User: The target is a leucine-rich repeat-containing N-terminal plant-type domain-containing protein from the mimosoid clade.

Target sequence: MFSSSLATEEANGLLKWKASLTNKSQAILSSWNGTDPCTHWKGITCDESMSVSTINLTKLGLQGTLHNLNFSSFTKLRVFDISCNEFSGTIPS

Starting nanobody, numbered sequentially along its chain: QVQLQESGGGLVQPGGSLRLSCAASGTIFIFYDMGWYRQAPGKERELVASITIIGRTEYAESVEGRFTISRDNVKNTLYLQMNSLKPEDTAMYYCRDEVFESWGQGTQVTVSS

Folding the sequences together gives this model.
Amino acid sequence: MFSSSLATEEANGLLKWKASLTNKSQAILSSWNGTDPCTHWKGITCDESMSVSTINLTKLGLQGTLHNLNFSSFTKLRVFDISCNEFSGTIPS
Amino acid sequence: QVQLQESGGGLVQPGGSLRLSCAASGTIFIFYDMGWYRQAPGKERELVASITIIGRTEYAESVEGRFTISRDNVKNTLYLQMNSLKPEDTAMYYCRDEVFESWGQGTQVTVSS
Repeated sequence: MFSSSLATEEANGLLKWKASLTNKSQAILSSWNGTDPCTHWKGITCDESMSVSTINLTKLGLQGTLHNLNFSSFTKLRVFDISCNEFSGTIPS
Repeated sequence: QVQLQESGGGLVQPGGSLRLSCAASGTIFIFYDMGWYRQAPGKERELVASITIIGRTEYAESVEGRFTISRDNVKNTLYLQMNSLKPEDTAMYYCRDEVFESWGQGTQVTVSS
């Protein structure tokens, strides 16, 4: 429960971002459900503390923006790769 | 894969300032931890500053308070603001992608009176 509360916050952040994407993108990310992003979520890798460390979604045909994604929620994140998709709009700074 | 190009180096007097830039190309919408390193003649390449994808920074003791690392994820560019430069800061400065371990070609900084 202790470390899973951080993973739950990370899961909620990812689910909020997923919901802002196109319907086709949401279907591509259908494995993104529940409160544990470290198990079965496409493109998600966690470190030994069960915190999200890598988000790799390259070449998935995703479409939308990064508007609703807050990187500061992912304190262990080292890589965020969404290359070779159809994203547009502003990039978080 | 990731191509890194440094710029902004040059000759500057002690006490002066320079701003280095590192443009990442070939990989749009990839974000990862980055760092600035330097190598003075006859010395090992050493870490100067690092910044994580979420903006947390760390500095070598010798530059803390004088140098500031920052990143612009929109422009996919890493910066190093160097203030109060000293002759011992003279070195070739390199940016580095800390995940895939790619290096730039380097930009020379020379601090001389």

Expert: Nothing here has been measured: all structures and effects on binding are a model's predictions.

User: The first candidate changes the nanobody's Ile30 to Arg, in CDR1. What happens?

Expert: It is predicted to be deleterious. Neither version settles into a reliable position on the target, so contacts cannot explain the loss. The starting sequence remains the working design.

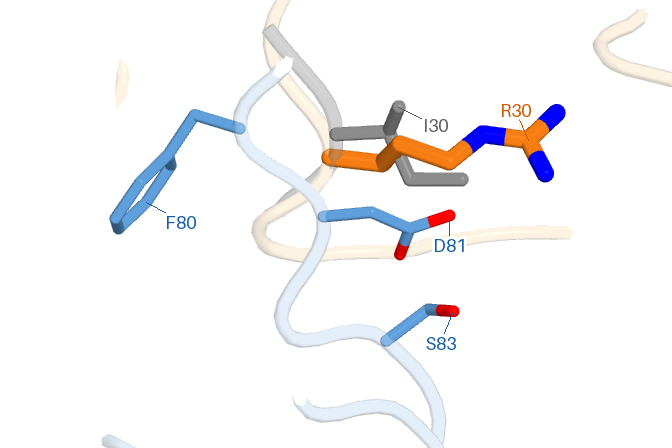
Ile30 to Arg near target Phe80, Asp81 and Ser83, with the old side chain gray, the new one orange and target residues blue. These views use one predicted model apiece and draw its polar contacts as dashes; the discussion ignores those that don't recur across predictions.

User: What about Ile30 to Arg together with Phe31 to Ile?

Expert: The pair is predicted to be neutral. The binding arrangement is still uncertain, and neither change is kept.

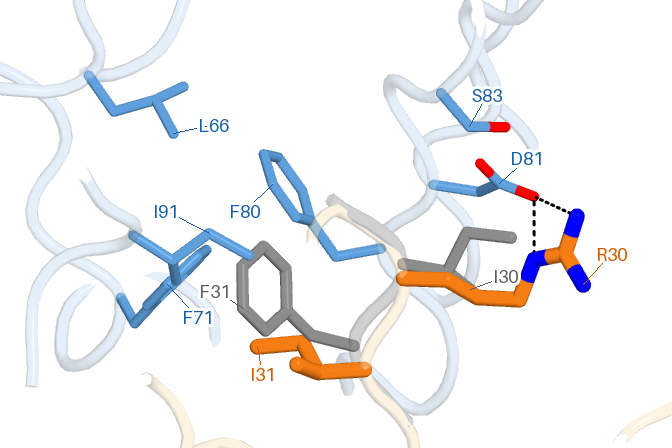
Ile30 to Arg and Phe31 to Ile, with target Phe71, Phe80, Asp81 and Ile91.

User: And Ile53 to Tyr in CDR2, with Glu98 to Phe in CDR3?

Expert: That is a predicted loss. The two added aromatic rings yield no dependable complex, and their effects cannot be separated. Both are dropped.

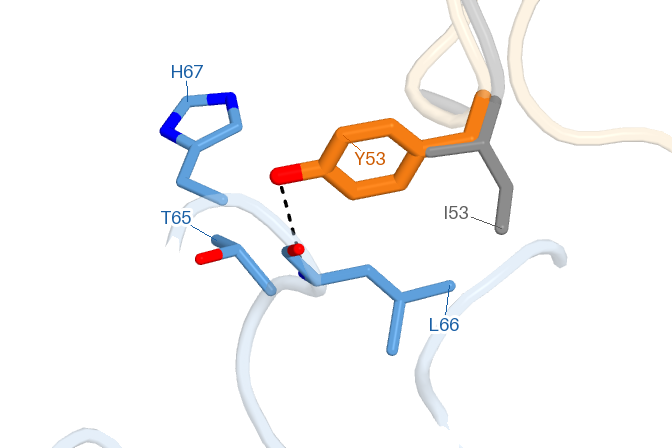
Ile53 to Tyr near target Thr65, Leu66 and His67, with the old binder laid onto the new pose.

User: How does Phe31 to Leu fare?

Expert: This candidate is predicted to bind more tightly and becomes the working design. A well-defined complex now appears, with Leu31 making a backbone-to-backbone hydrogen bond to Phe80 in a target strand and resting against target Ile91. The smaller, more flexible hydrophobic side chain may let the backbones approach where a ring fits poorly.

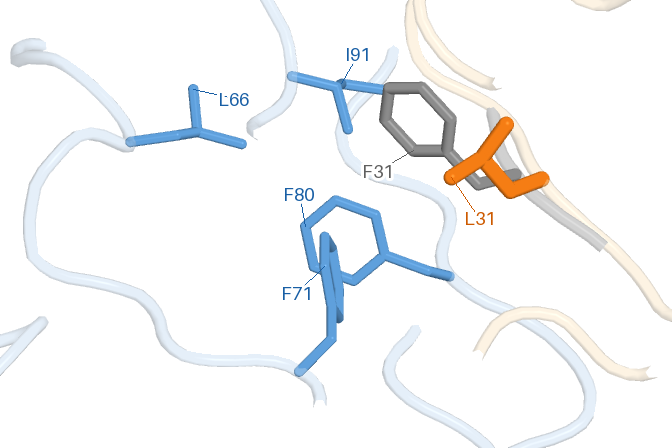
Phe31 to Leu, with target Leu66, Phe71, Phe80 and Ile91.

User: On that background, what do Ile30 to Arg and Tyr32 to Gln do?

Expert: Together they give a predicted gain, and both are carried forward. Arg30 lies against target Asp81, as isoleucine did, and Gln32 only grazes target Arg78 and Val79, as tyrosine did. A positive charge beside an aspartate is plausible chemistry, but the contacts are essentially unchanged and neither change can be given the credit.

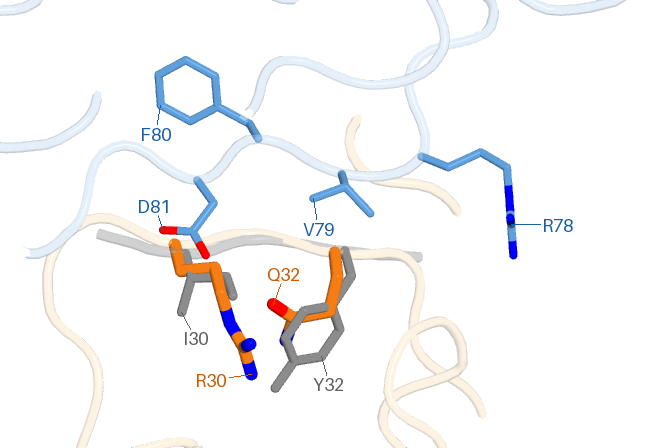
Ile30 to Arg and Tyr32 to Gln, with target Arg78, Val79, Phe80 and Asp81.

User: Staying in CDR1, what about Phe29 to Ile?

Expert: The predicted loss is large. Phe29 pairs its backbone with target Ile82 and nestles against Ile82, Phe87, Gly89, Thr90 and Ile91. With isoleucine, the model no longer places the nanobody reliably. A shorter, branched side chain probably cannot span this largely hydrophobic patch, and Phe29 stays.

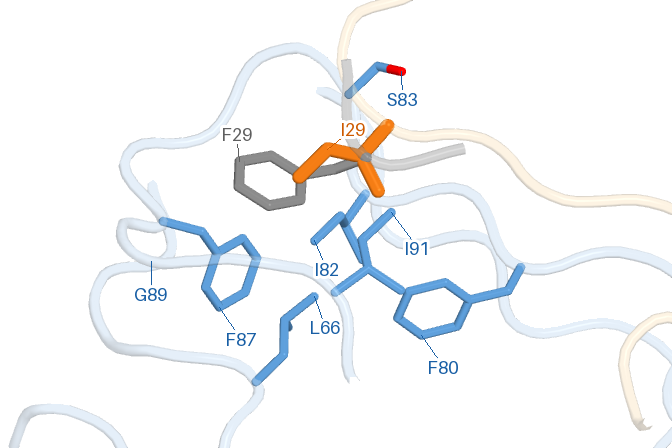
Phe29 to Ile, with target Ile82, Phe87, Gly89 and Ile91.

User: And Phe29 to Tyr?

Expert: Tyrosine is predicted to be beneficial and joins the working design. It keeps the backbone bond to target Ile82 and the packing on Ile82 and Ile91, while its other packing partners shift from Phe87, Gly89 and Thr90 to Leu66 and Ser83. It also hydrogen-bonds to the backbone of target Gly89. The likely advantage is a ring that covers the patch with a hydroxyl to anchor its tip.

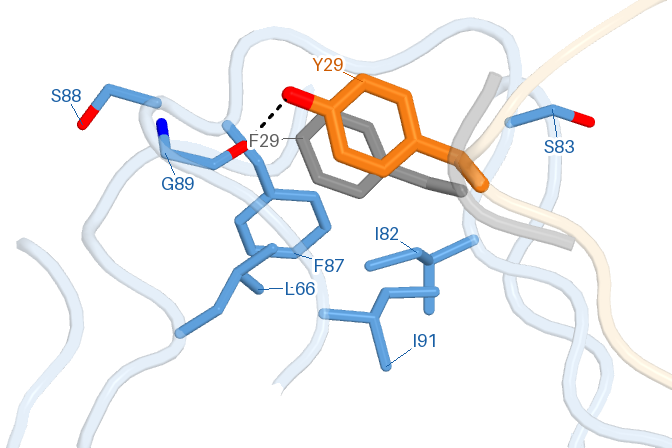
Phe29 to Tyr, with target Leu66, Ile82, Ser83, Gly89 and Ile91.

User: What does Ile54 to Leu do in CDR2?

Expert: It is predicted to be neutral. Both isomers sit against target Phe71 and Thr75, which suggests that branching matters little here. The working design keeps Ile54.

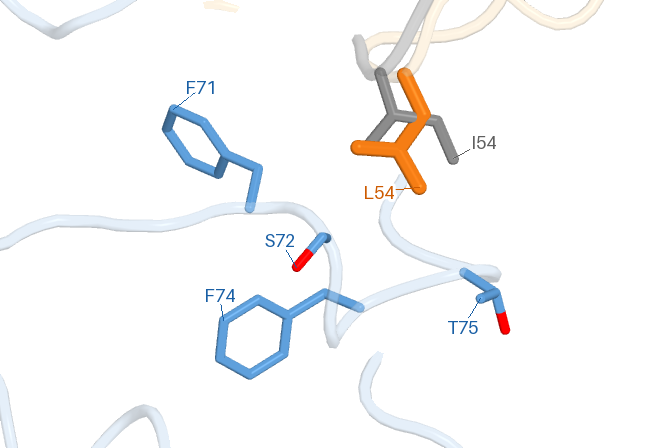
Ile54 to Leu, with target Phe71, Phe74 and Thr75.

User: How about Glu98 to Asp?

Expert: Predicted binding is about the same, so Glu98 stays. Either residue hydrogen-bonds to target Arg78 through its own backbone, and shortening the acidic side chain leaves that bond intact.

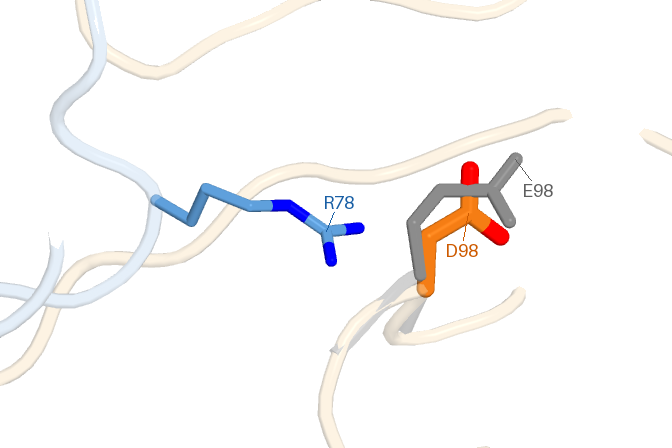
Glu98 to Asp, with target Arg78.

User: What comes of Ile53 to Val?

Expert: This is also predicted to be neutral, and it is not adopted. Ile53 touches target Leu77, Arg78 and Val79, while the shorter valine reaches only the first two. The missing contact seems to cost little in this setting.

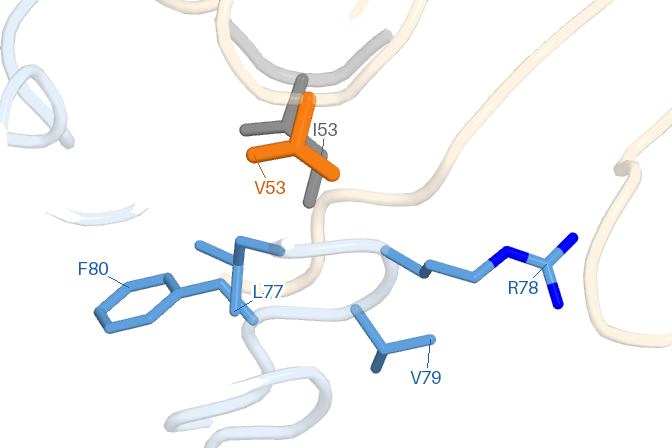
Ile53 to Val, with target Leu77, Arg78 and Val79.

User: Back in CDR1, what about Gln32 to Val?

Expert: The candidate is predicted to bind more tightly, and Val32 is kept. Glutamine by now leans on target Val79, and valine has the same partner. A compact hydrophobic group may suit that nonpolar neighbor better than an amide does, and valine also favors the extended backbone shape used in strand pairing.

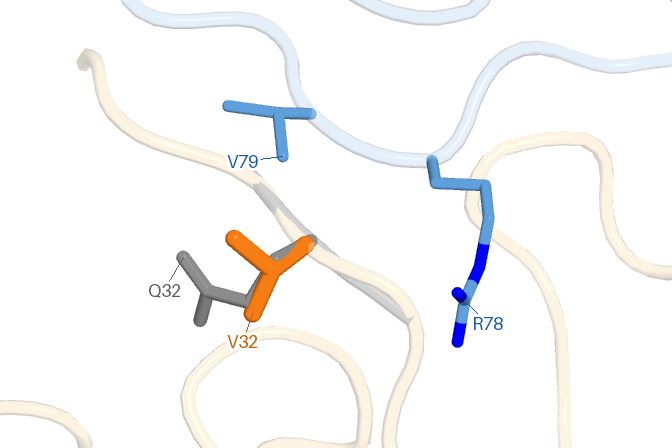
Gln32 to Val, with target Arg78 and Val79.

User: Suppose the changes are Arg30 to Ser and Leu31 to Phe.

Expert: That pair is predicted to be strongly deleterious and is discarded. In the working design, Arg30 now forms a salt bridge with target Asp81, while Leu31 bonds to the Phe80 backbone and touches Phe71 and Ile91. The candidate has no trustworthy placement. Losing the charge, adding the bulk, or both could be responsible.

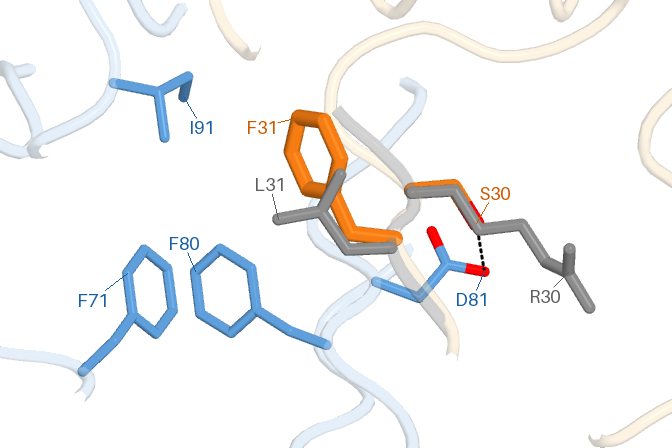
Arg30 to Ser and Leu31 to Phe, with target Phe71, Phe80, Asp81 and Ile91.

User: What about Thr27 to Ser with Tyr29 to Thr?

Expert: Binding is predicted to be much weaker, so neither is kept. Ser27 only brushes target Ser83, where threonine sat against it. Thr29 retains the backbone bond and packing with target Ile82 and adds hydrogen bonds to Ser83, but gives up the Gly89 bond and the packing on Leu66, Ser83 and Ile91. The new polar contacts apparently cannot replace the ring, though Ser27 may share the blame.

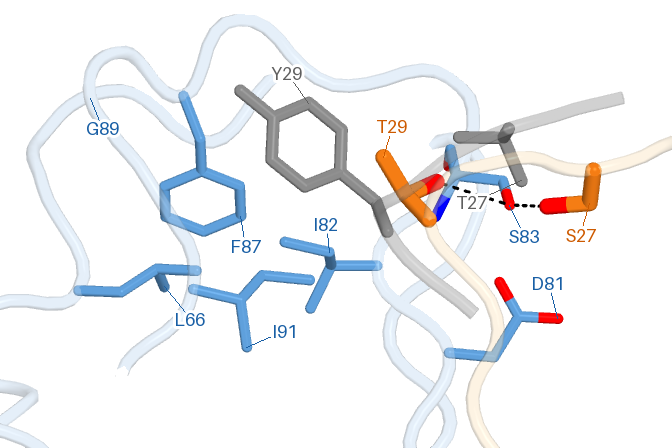
Thr27 to Ser and Tyr29 to Thr, with target Leu66, Ile82, Ser83, Gly89 and Ile91.

User: And Ile54 to Leu combined with Glu101 to Gly, in CDR3?

Expert: The combination is predicted to be beneficial, and both changes enter the working design. The contacts do not explain why. Leu54 keeps target Thr75 but loses Phe71, position 101 has no lasting contact in either form, and the nanobody's Glu98 loses its backbone bond to target Arg78. The earlier neutral result for Leu54 hints at an indirect effect of Gly101, but glycine is not tested alone.

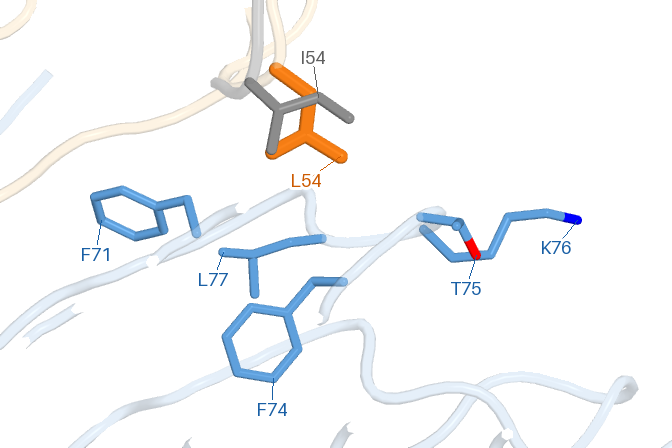
Ile54 to Leu, with target Phe71, Phe74, Thr75 and Leu77.

User: How do Leu31 to Ile and Ile53 to Val fare together?

Expert: They give a predicted loss and are set aside. Ile31 retains the bond to target Phe80 and the contact with Ile91, and Val53 still meets target Leu77, Arg78 and Val79. Elsewhere, the nanobody's Ile28 slips off target Thr90 and its Tyr29 off target Ser83. Since Val53 alone was neutral earlier, branching near the backbone at position 31 may be shifting CDR1, though the pair leaves that uncertain.

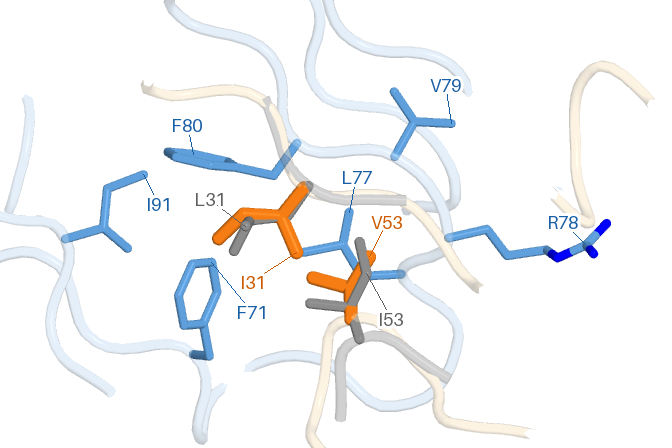
Leu31 to Ile and Ile53 to Val, with target Leu77, Arg78, Val79, Phe80 and Ile91.

User: What happens with Tyr29 to Arg and Ile53 to Glu?

Expert: The model predicts far weaker binding, and the working design stands. Tyr29 covers target Leu66, Ile82 and Ile91, and Ile53 lies along Leu77, Arg78 and Val79. With charges at both positions, no convincing complex emerges. Burying a charge against hydrophobic groups is costly, which could apply to either change, even with target Arg78 near the glutamate.

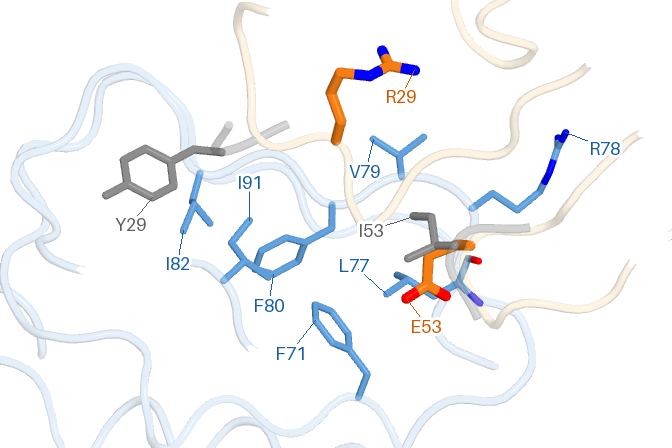
Tyr29 to Arg and Ile53 to Glu laid onto the earlier design's pose, with target Leu77, Arg78, Val79, Ile82 and Ile91.

User: What about Leu31 to Phe on its own?

Expert: It brings a large predicted loss, so Leu31 stays. Phe31 keeps the backbone bond to target Phe80 and the Ile91 contact, and even adds packing on Phe80, while the nanobody's Leu54 reaches target Phe71. However, Ile28 loses target Thr90 and Tyr29 loses target Ser83, as with Ile31. The ring seems to displace its CDR1 neighbors, so extra local contact need not mean a better overall fit.

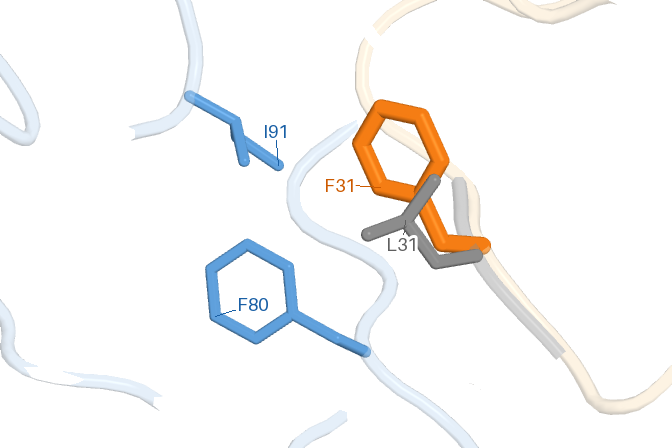
Leu31 to Phe, with target Phe80 and Ile91.

User: And Tyr29 to Phe?

Expert: This is predicted to be strongly deleterious, and Tyr29 is retained. Removing the hydroxyl removes the likely anchor to the target's Gly89 backbone, and the nanobody's position becomes uncertain. That supports a role for the hydrogen bond, although Phe29 allowed a defined complex in earlier designs, so this contact may not explain the full size of the loss.

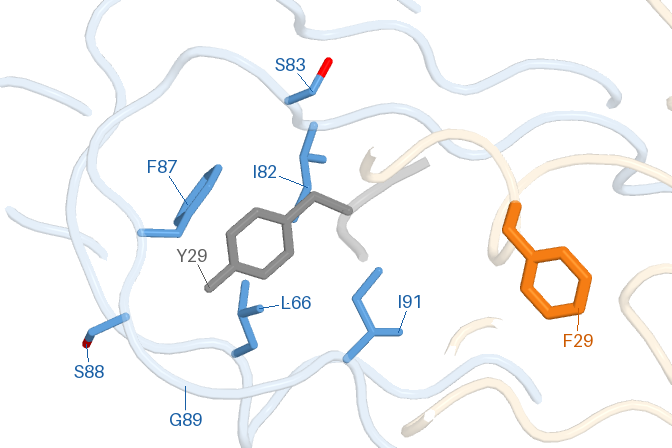
Tyr29 to Phe laid onto the earlier design's pose, with target Leu66, Ile82, Gly89 and Ile91.

User: Which design is best overall?

Expert: It is the working design with Tyr29, Arg30, Leu31, Val32, Leu54 and Gly101. It is predicted to bind far more tightly than the start, with a confidently modelled interface.

Its sequence is: QVQLQESGGGLVQPGGSLRLSCAASGTIYRLVDMGWYRQAPGKERELVASITILGRTEYAESVEGRFTISRDNVKNTLYLQMNSLKPEDTAMYYCRDEVFGSWGQGTQVTVSS

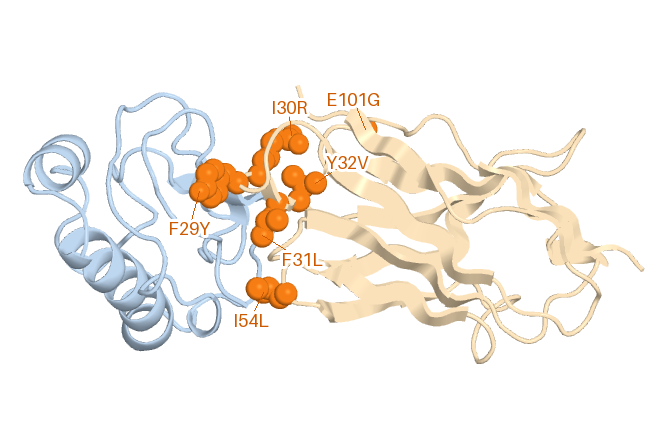
The whole final complex, with the target pale blue, the nanobody pale orange and side chains that differ from the start as orange spheres.

User: What does this target want from a binder?

Expert: The predictions favor a CDR1 that runs alongside the target's strand and flanking loops, with nanobody residues 29, 31 and 33 pairing their backbones with target Ile82, Phe80 and Arg78. Position 29 does best with tyrosine, whose ring covers hydrophobic surface while it bonds to the target's Gly89 backbone. Position 31 does best with leucine against target Ile91, and position 32 with a small hydrophobic residue such as valine against target Val79.

Complementary charges accompany this pairing: nanobody Arg30 with target Asp81, and nanobody Asp33 with target Arg78. Arg30 helps only as part of a pair of changes, and Asp33 is never varied, so their individual worth is less certain. Aliphatic residues at 53 and 54 cover the target from Thr75 to Val79 and tolerate conservative swaps, while the nanobody's Val99 and Phe100 add packing around target Val79.

The predictions argue against phenylalanine and probably isoleucine at 31, against losing either the ring or the hydroxyl at 29, and against placing charges on the hydrophobic contacts at 29 and 53 together.